Reshaping a nanobody against hyaluronan and proteoglycan link protein 2

The surface this nanobody covers lies on the Ig-like V-type domain of human hyaluronan and proteoglycan link protein 2. It consists mostly of strands, where acidic and basic side chains mingle with exposed leucine and isoleucine. All structures and outcomes here come from computation, not experiment.

Target sequence: PHYLLPPIHEVIHSHRGATATLPCVLGTTPPSYKVRWSKVEPGELRETLILITNGLHARGYGPLGGRARMRRGHRLDASLVIAGVRLEDEGRYRCELINGIEDESVALTLS

Starting nanobody, the first lead: QVQLVESGGGLVQPGRSLRLSCAASGYTVSSLRNAWYRQAPGKQRELVASIYPDGDTRYADSVKGRFTISRDNGKNTVYLQMNSLKPEDTAVYYCNVYYSEYWGQGTQVTVSS

Co-folded model of the target and the binder:
Amino acid sequence: PHYLLPPIHEVIHSHRGATATLPCVLGTTPPSYKVRWSKVEPGELRETLILITNGLHARGYGPLGGRARMRRGHRLDASLVIAGVRLEDEGRYRCELINGIEDESVALTLS
Amino acid sequence: QVQLVESGGGLVQPGRSLRLSCAASGYTVSSLRNAWYRQAPGKQRELVASIYPDGDTRYADSVKGRFTISRDNGKNTVYLQMNSLKPEDTAVYYCNVYYSEYWGQGTQVTVSS
């Protein structure tokens, strides 16, 4: 009874200047939800908020927030798109679904 | 290495208060999501409260208005203030950091006449 689908690949490979997509896809729509994207820097045990969305509107945060957006056109698609990938974007990313019942999340590595 | 040590549990009467503490080492409490979970006998572990690096907090509906999560960065400690305790709050309370990655040993809270 989980809303988030596990990603096919946990490691997303990219290069400088490319556009990277970090998948976070729902199998069915929860009654209400909010998605919170964050990044954990390698080796630092510190997470930084990137973006919060309720499926209709998204708000970016911090240095990555200006280059990150939701993949558009899908109510079941909370995937994060990072434009102009830089070396400092490497790391661990987490998509957390906040639905008021239980916490669900998926984690991905951008390499 | 991350270590989490809970304290402050005990036996209390309904309507009373307790304050739980989670002393953390190996990370800075303001840098990651910290949360309290609880598990009553025969039930699944459930989220009680969470606090995010940006200061945002979330609460389970069953405790909203009665419990408050907070942190003291100087002591690297996360707290759960539990007011107006009810018998259904009886459970082992666990401190958690970074979702399901790190857990404390738990502290028992029993609310009973």

Numbering runs sequentially along each chain, without an antibody scheme. Every substitution is in the binder.

Binder Tyr98, in CDR3, rests against target Val40. Is there any binding benefit from Y98G? None; it is a predicted liability. The variant cannot be placed reliably on the target, perhaps because this design needs the ring's support. The current lead stays.

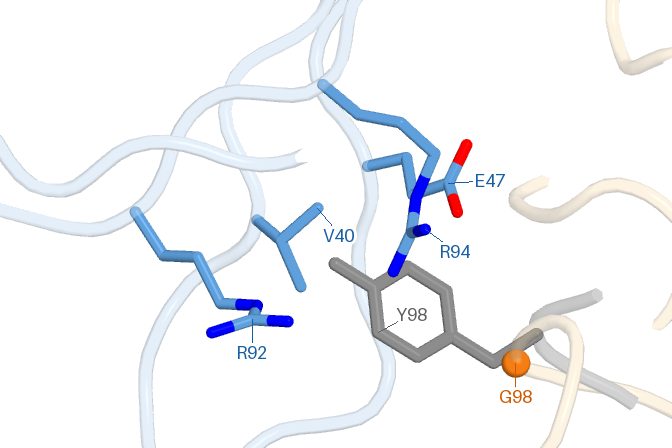
Y98G near target Val40, Glu47, Arg92 and Arg94, with the old side chain gray, the new residue orange and the target blue. Dashes in these pictures mark polar contacts in a single prediction; a bond that most other predictions lack is treated as absent in the text.

Is Y98I, which offers target Val40 a branched hydrocarbon instead of that ring, predicted to bind more strongly? No, it appears to bind more weakly and is dropped. Its placement is also uncertain, so a greasy side chain alone seems an inadequate replacement.

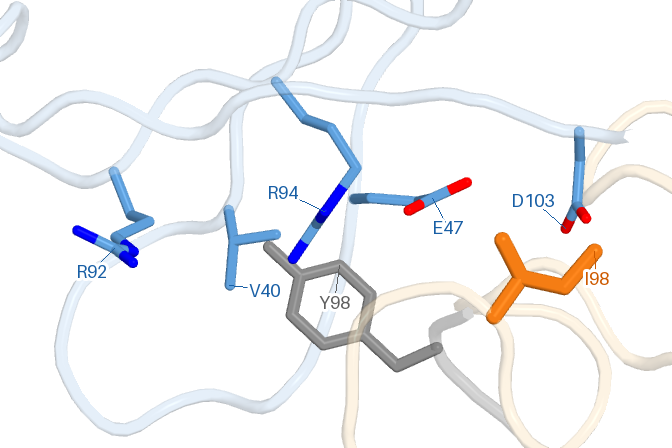
Y98I laid onto the earlier pose, near target Val40, Glu47, Arg92 and Arg94.

Binder Gly26, in CDR1, grazes target Leu45. Is G26S likely to gain or lose affinity? Likely neither, and the current lead remains. Serine makes the same glancing contact, probably too peripheral to matter.

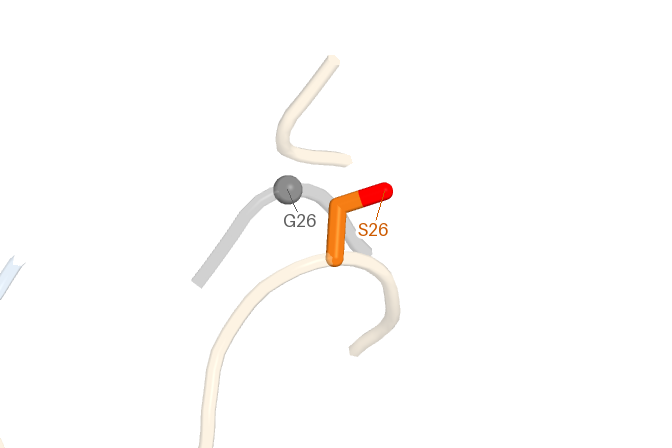
G26S, with no target residue close enough to draw.

Binder Arg58, in CDR2, leans on target Ile98 and sits near the like charge of target Lys34. Could R58L, together with Y98I beside target Val40, give a tighter hold? No, the predicted hold is looser, and neither is kept. No dependable pose emerges, and since Y98I is unfavorable alone, the leucine cannot be judged.

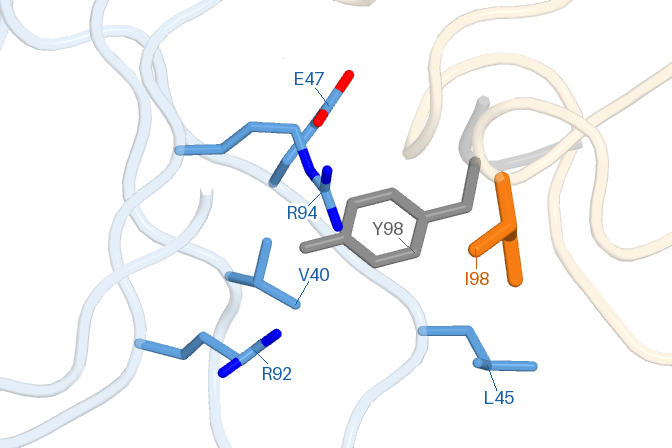
Y98I from this pair, near target Val40, Leu45, Glu47, Arg92 and Arg94.

What does R58A alone, trimming that arginine back from target Lys34 and Ile98, do to predicted affinity? It raises it greatly, and this variant becomes the current lead. Alanine only brushes target Ile98, but binder Tyr52 now meets that residue, binder Asp56 forms a salt bridge with target Lys34, and binder Tyr37 settles against target Asp103. Removing a bulky positive group plausibly relieves repulsion and frees the lysine for an acidic partner.

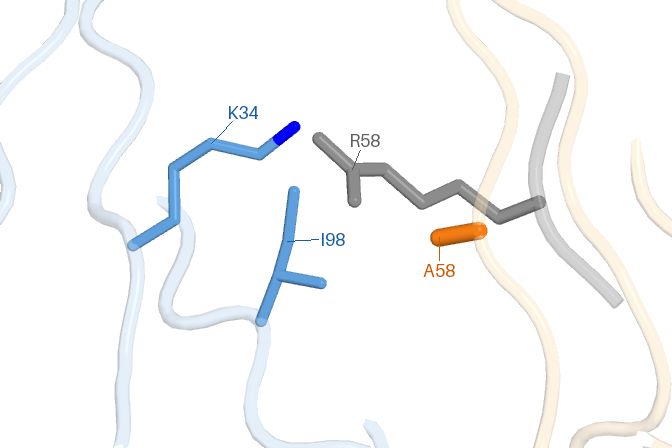
R58A beside target Lys34 and Ile98.

Binder Leu32, in CDR1, nestles against target Leu45, Arg46 and Glu47. Does L32Y bring any benefit? None; it is a large predicted liability and is discarded. The model finds no convincing arrangement, suggesting that the ring is too big for this spot.

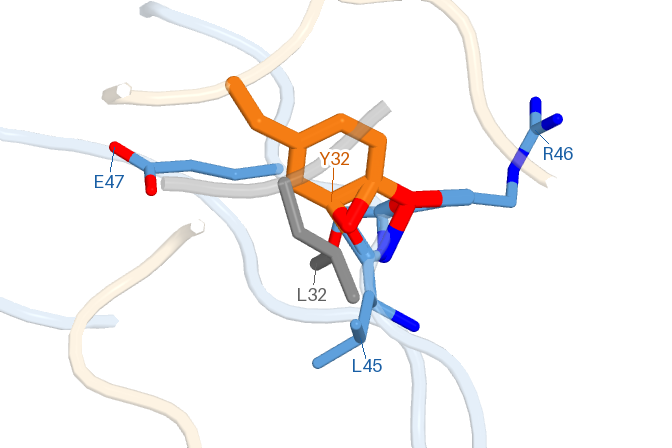
L32Y beside target Leu45, Arg46 and Glu47.

Is G26W, at the glycine skimming target Leu45, predicted to bind more strongly? No, it appears weaker, so glycine stays. Tryptophan does lie against target Leu45, and that added contact leaves the loss unexplained.

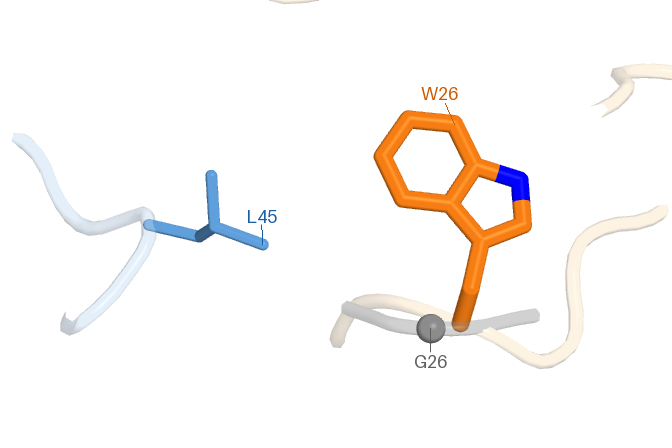
G26W beside target Leu45.

Binder Tyr99, in CDR3, lies against target Arg94 and Glu96 and hydrogen-bonds to the latter. Is Y99D likely to gain or lose affinity? Likely to lose a great deal, and it is set aside. No trustworthy pose remains. Aspartate gives up the ring and probably sets a negative charge against the target's glutamate.

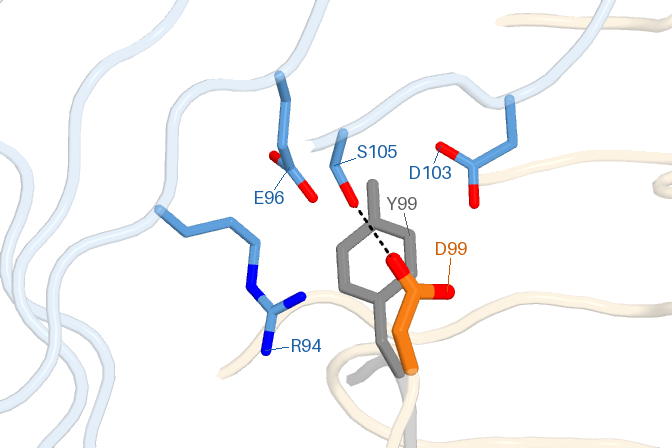
Y99D near target Arg94, Glu96, Asp103 and Ser105.

In the current lead, binder Asp56 of CDR2 forms salt bridges with target Lys34 and Arg36. Could D56F tighten the hold? No, the modelled hold is far looser, and aspartate stays. Phenylalanine touches target Arg36 and Ile98, while binder Tyr37 loses its packing against target Asp103. Nonpolar contact seems a poor trade for two charge pairs.

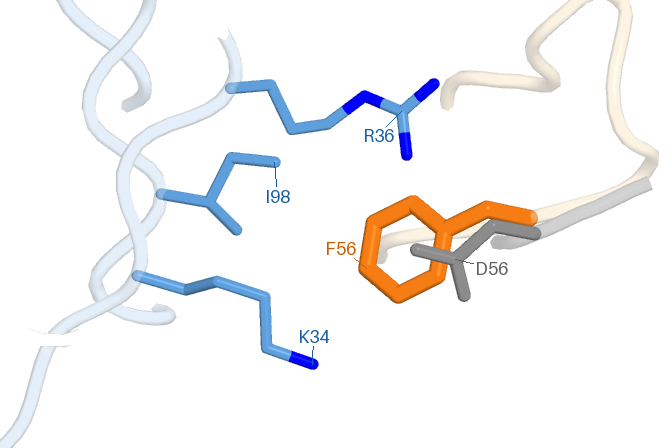
D56F among target Lys34, Arg36 and Ile98.

Binder Tyr52, also in CDR2, spans target Arg36, Glu96 and Ile98, with a hydrogen bond to Glu96. What does Y52D do to predicted affinity? It lowers it sharply and is not kept. The binding geometry becomes uncertain. A short acid presumably cannot cover this patch and may repel the glutamate.

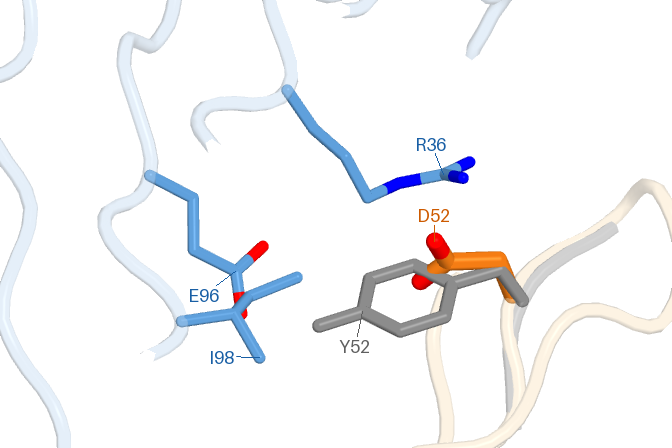
Y52D laid onto the earlier pose, near target Arg36, Glu96 and Ile98.

This round pairs L32I, at the leucine against target Leu45, Arg46 and Glu47, with Y98G, at the tyrosine against target Val40. Is there any benefit? Yes, a predicted benefit, and both join Ala58 in the current lead. Isoleucine keeps all three neighbors, and Gly98 lightly touches target Leu45. Binder Tyr102 now rests on that leucine, while binder Tyr99 stops packing against target Glu96. The ring at binder position 98 is thus dispensable in this setting, perhaps because nearby packing rearranges. Neither substitution can take the credit alone.

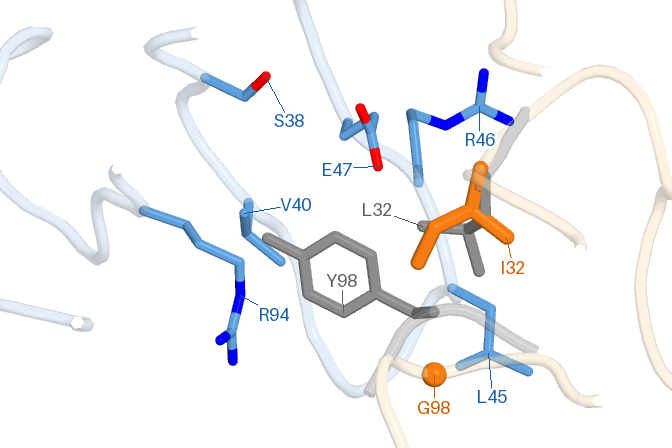
L32I and Y98G near target Val40, Leu45, Arg46, Glu47 and Arg94.

Binder Pro53, in CDR2, touches target Glu47, while binder Asp56 pairs with target Lys34 and Arg36. Is P53R with D56S predicted to bind more strongly? No, it appears far weaker, and both are dropped. The complex cannot be modelled with confidence. Losing the acid, losing proline's rigidity, or both could be responsible.

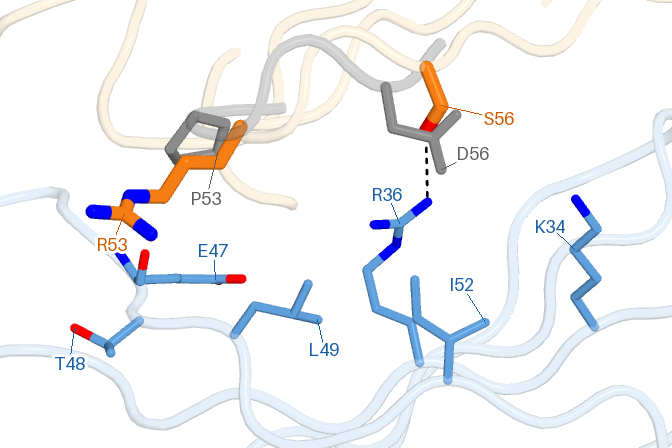
P53R and D56S near target Lys34, Arg36, Glu47 and Leu49.

Binder Arg33, in CDR1, forms salt bridges with target Glu96 and Asp103 and a backbone hydrogen bond to target Glu47. Binder Tyr52 covers target Arg36, Glu96 and Ile98 and also hydrogen-bonds to Glu96. Is R33G with Y52F likely to gain or lose affinity? Likely to lose heavily, so the current lead stands. There is no reliable pose. The pair strips two polar partners from target Glu96, a plausible cause, though their shares cannot be separated.

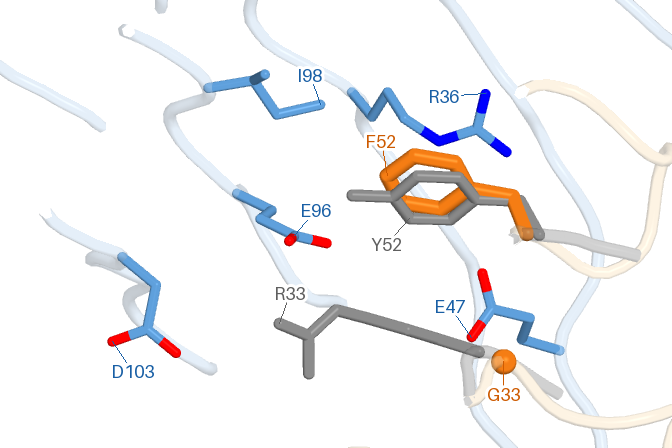
R33G and Y52F laid onto the earlier pose, near target Arg36, Glu47, Glu96, Ile98 and Asp103.

Binder Ser31, in CDR1, sits against target Arg46 and shares a backbone hydrogen bond with target Glu47. Could S31N give a tighter hold? Yes, the predicted hold is tighter, and Asn31 enters the current lead. It preserves both contacts and adds a hydrogen bond to target Arg46, probably helped by its longer reach.

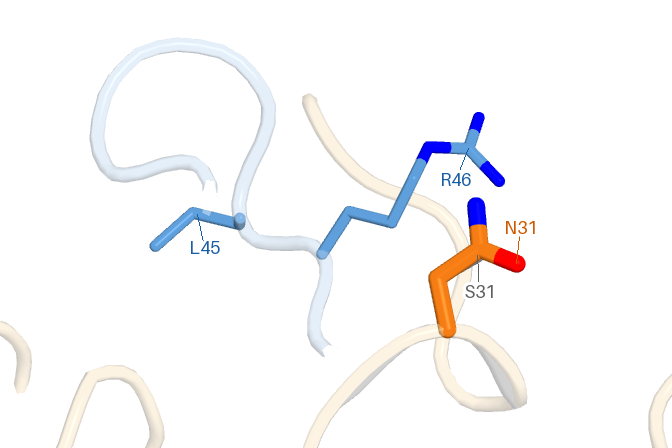
S31N beside target Leu45 and Arg46.

What do N31R, at that hydrogen bond to target Arg46, and Y102W, at the CDR3 tyrosine on target Leu45, do to predicted affinity? They leave it about unchanged and are not adopted. Arg31 keeps the packing and backbone bond but brings like charges together, and Trp102 finds no lasting contact. Binder Val2 and Val97 now meet target Leu45, and binder Tyr99 packs against target Glu96 again, which may compensate.

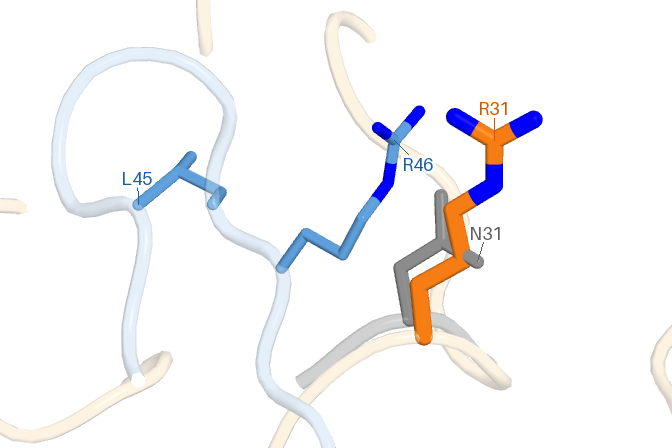
N31R beside target Leu45 and Arg46.

Is there any benefit from N31D, which swaps the amide bonded to target Arg46 for an acid? No predicted benefit and no harm, so asparagine stays. Aspartate forms a salt bridge with that arginine and keeps the backbone bond, and the same added contacts from binder Val2, Val97 and Tyr99 appear. With either charge tolerated, packing and backbone bonding may matter more here than charge.

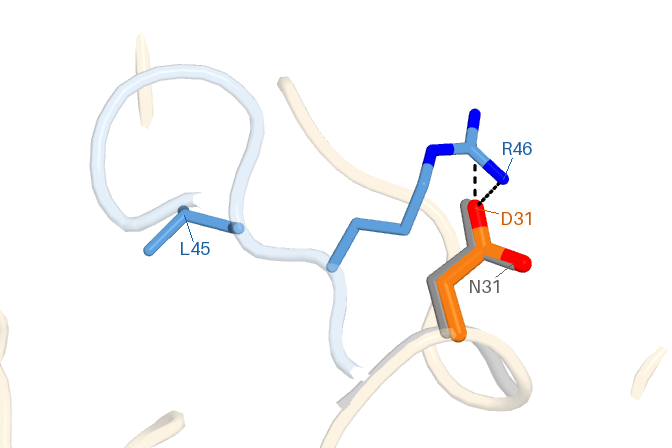
N31D beside target Leu45 and Arg46.

The best design overall carries S31N, L32I, R58A and Y98G. It has a confidently modelled interface and is predicted to bind far better than the starting nanobody.

Final sequence: QVQLVESGGGLVQPGRSLRLSCAASGYTVSNIRNAWYRQAPGKQRELVASIYPDGDTAYADSVKGRFTISRDNGKNTVYLQMNSLKPEDTAVYYCNVGYSEYWGQGTQVTVSS

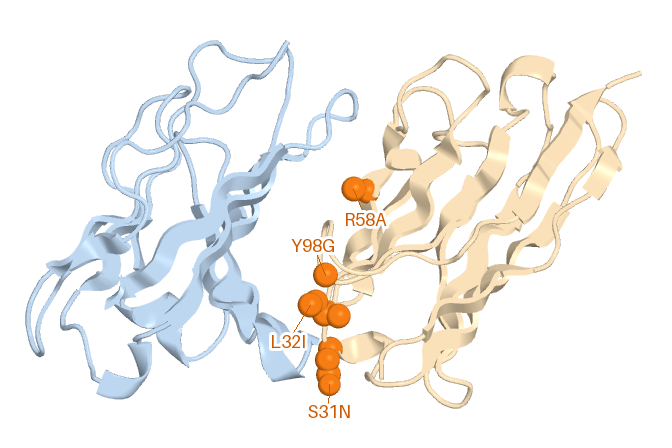
The whole final complex, with the target pale blue, the binder pale orange and side chains that differ from the start as orange spheres.

The predictions favor a binder that answers this target's charges closely. Target Lys34 and Arg36 suit acids at binder positions 54 and 56, with a small residue at binder position 58. Target Glu96 and Asp103 are met by binder Arg33 and the hydrogen-bonding binder tyrosines 37, 52 and 99, although Arg33 is never tested alone, and Tyr37 and Asp54 are never varied. Along target Leu45, Arg46 and Glu47, the models prefer a medium aliphatic side chain at binder position 32 and a backbone hydrogen bond from position 31, where asparagine outdoes serine. Glycine at binder position 98 depends on its surroundings. The predictions argue against arginine at binder position 58, large rings at 26, 32 or 56, and aspartate in place of the tyrosines facing target Glu96.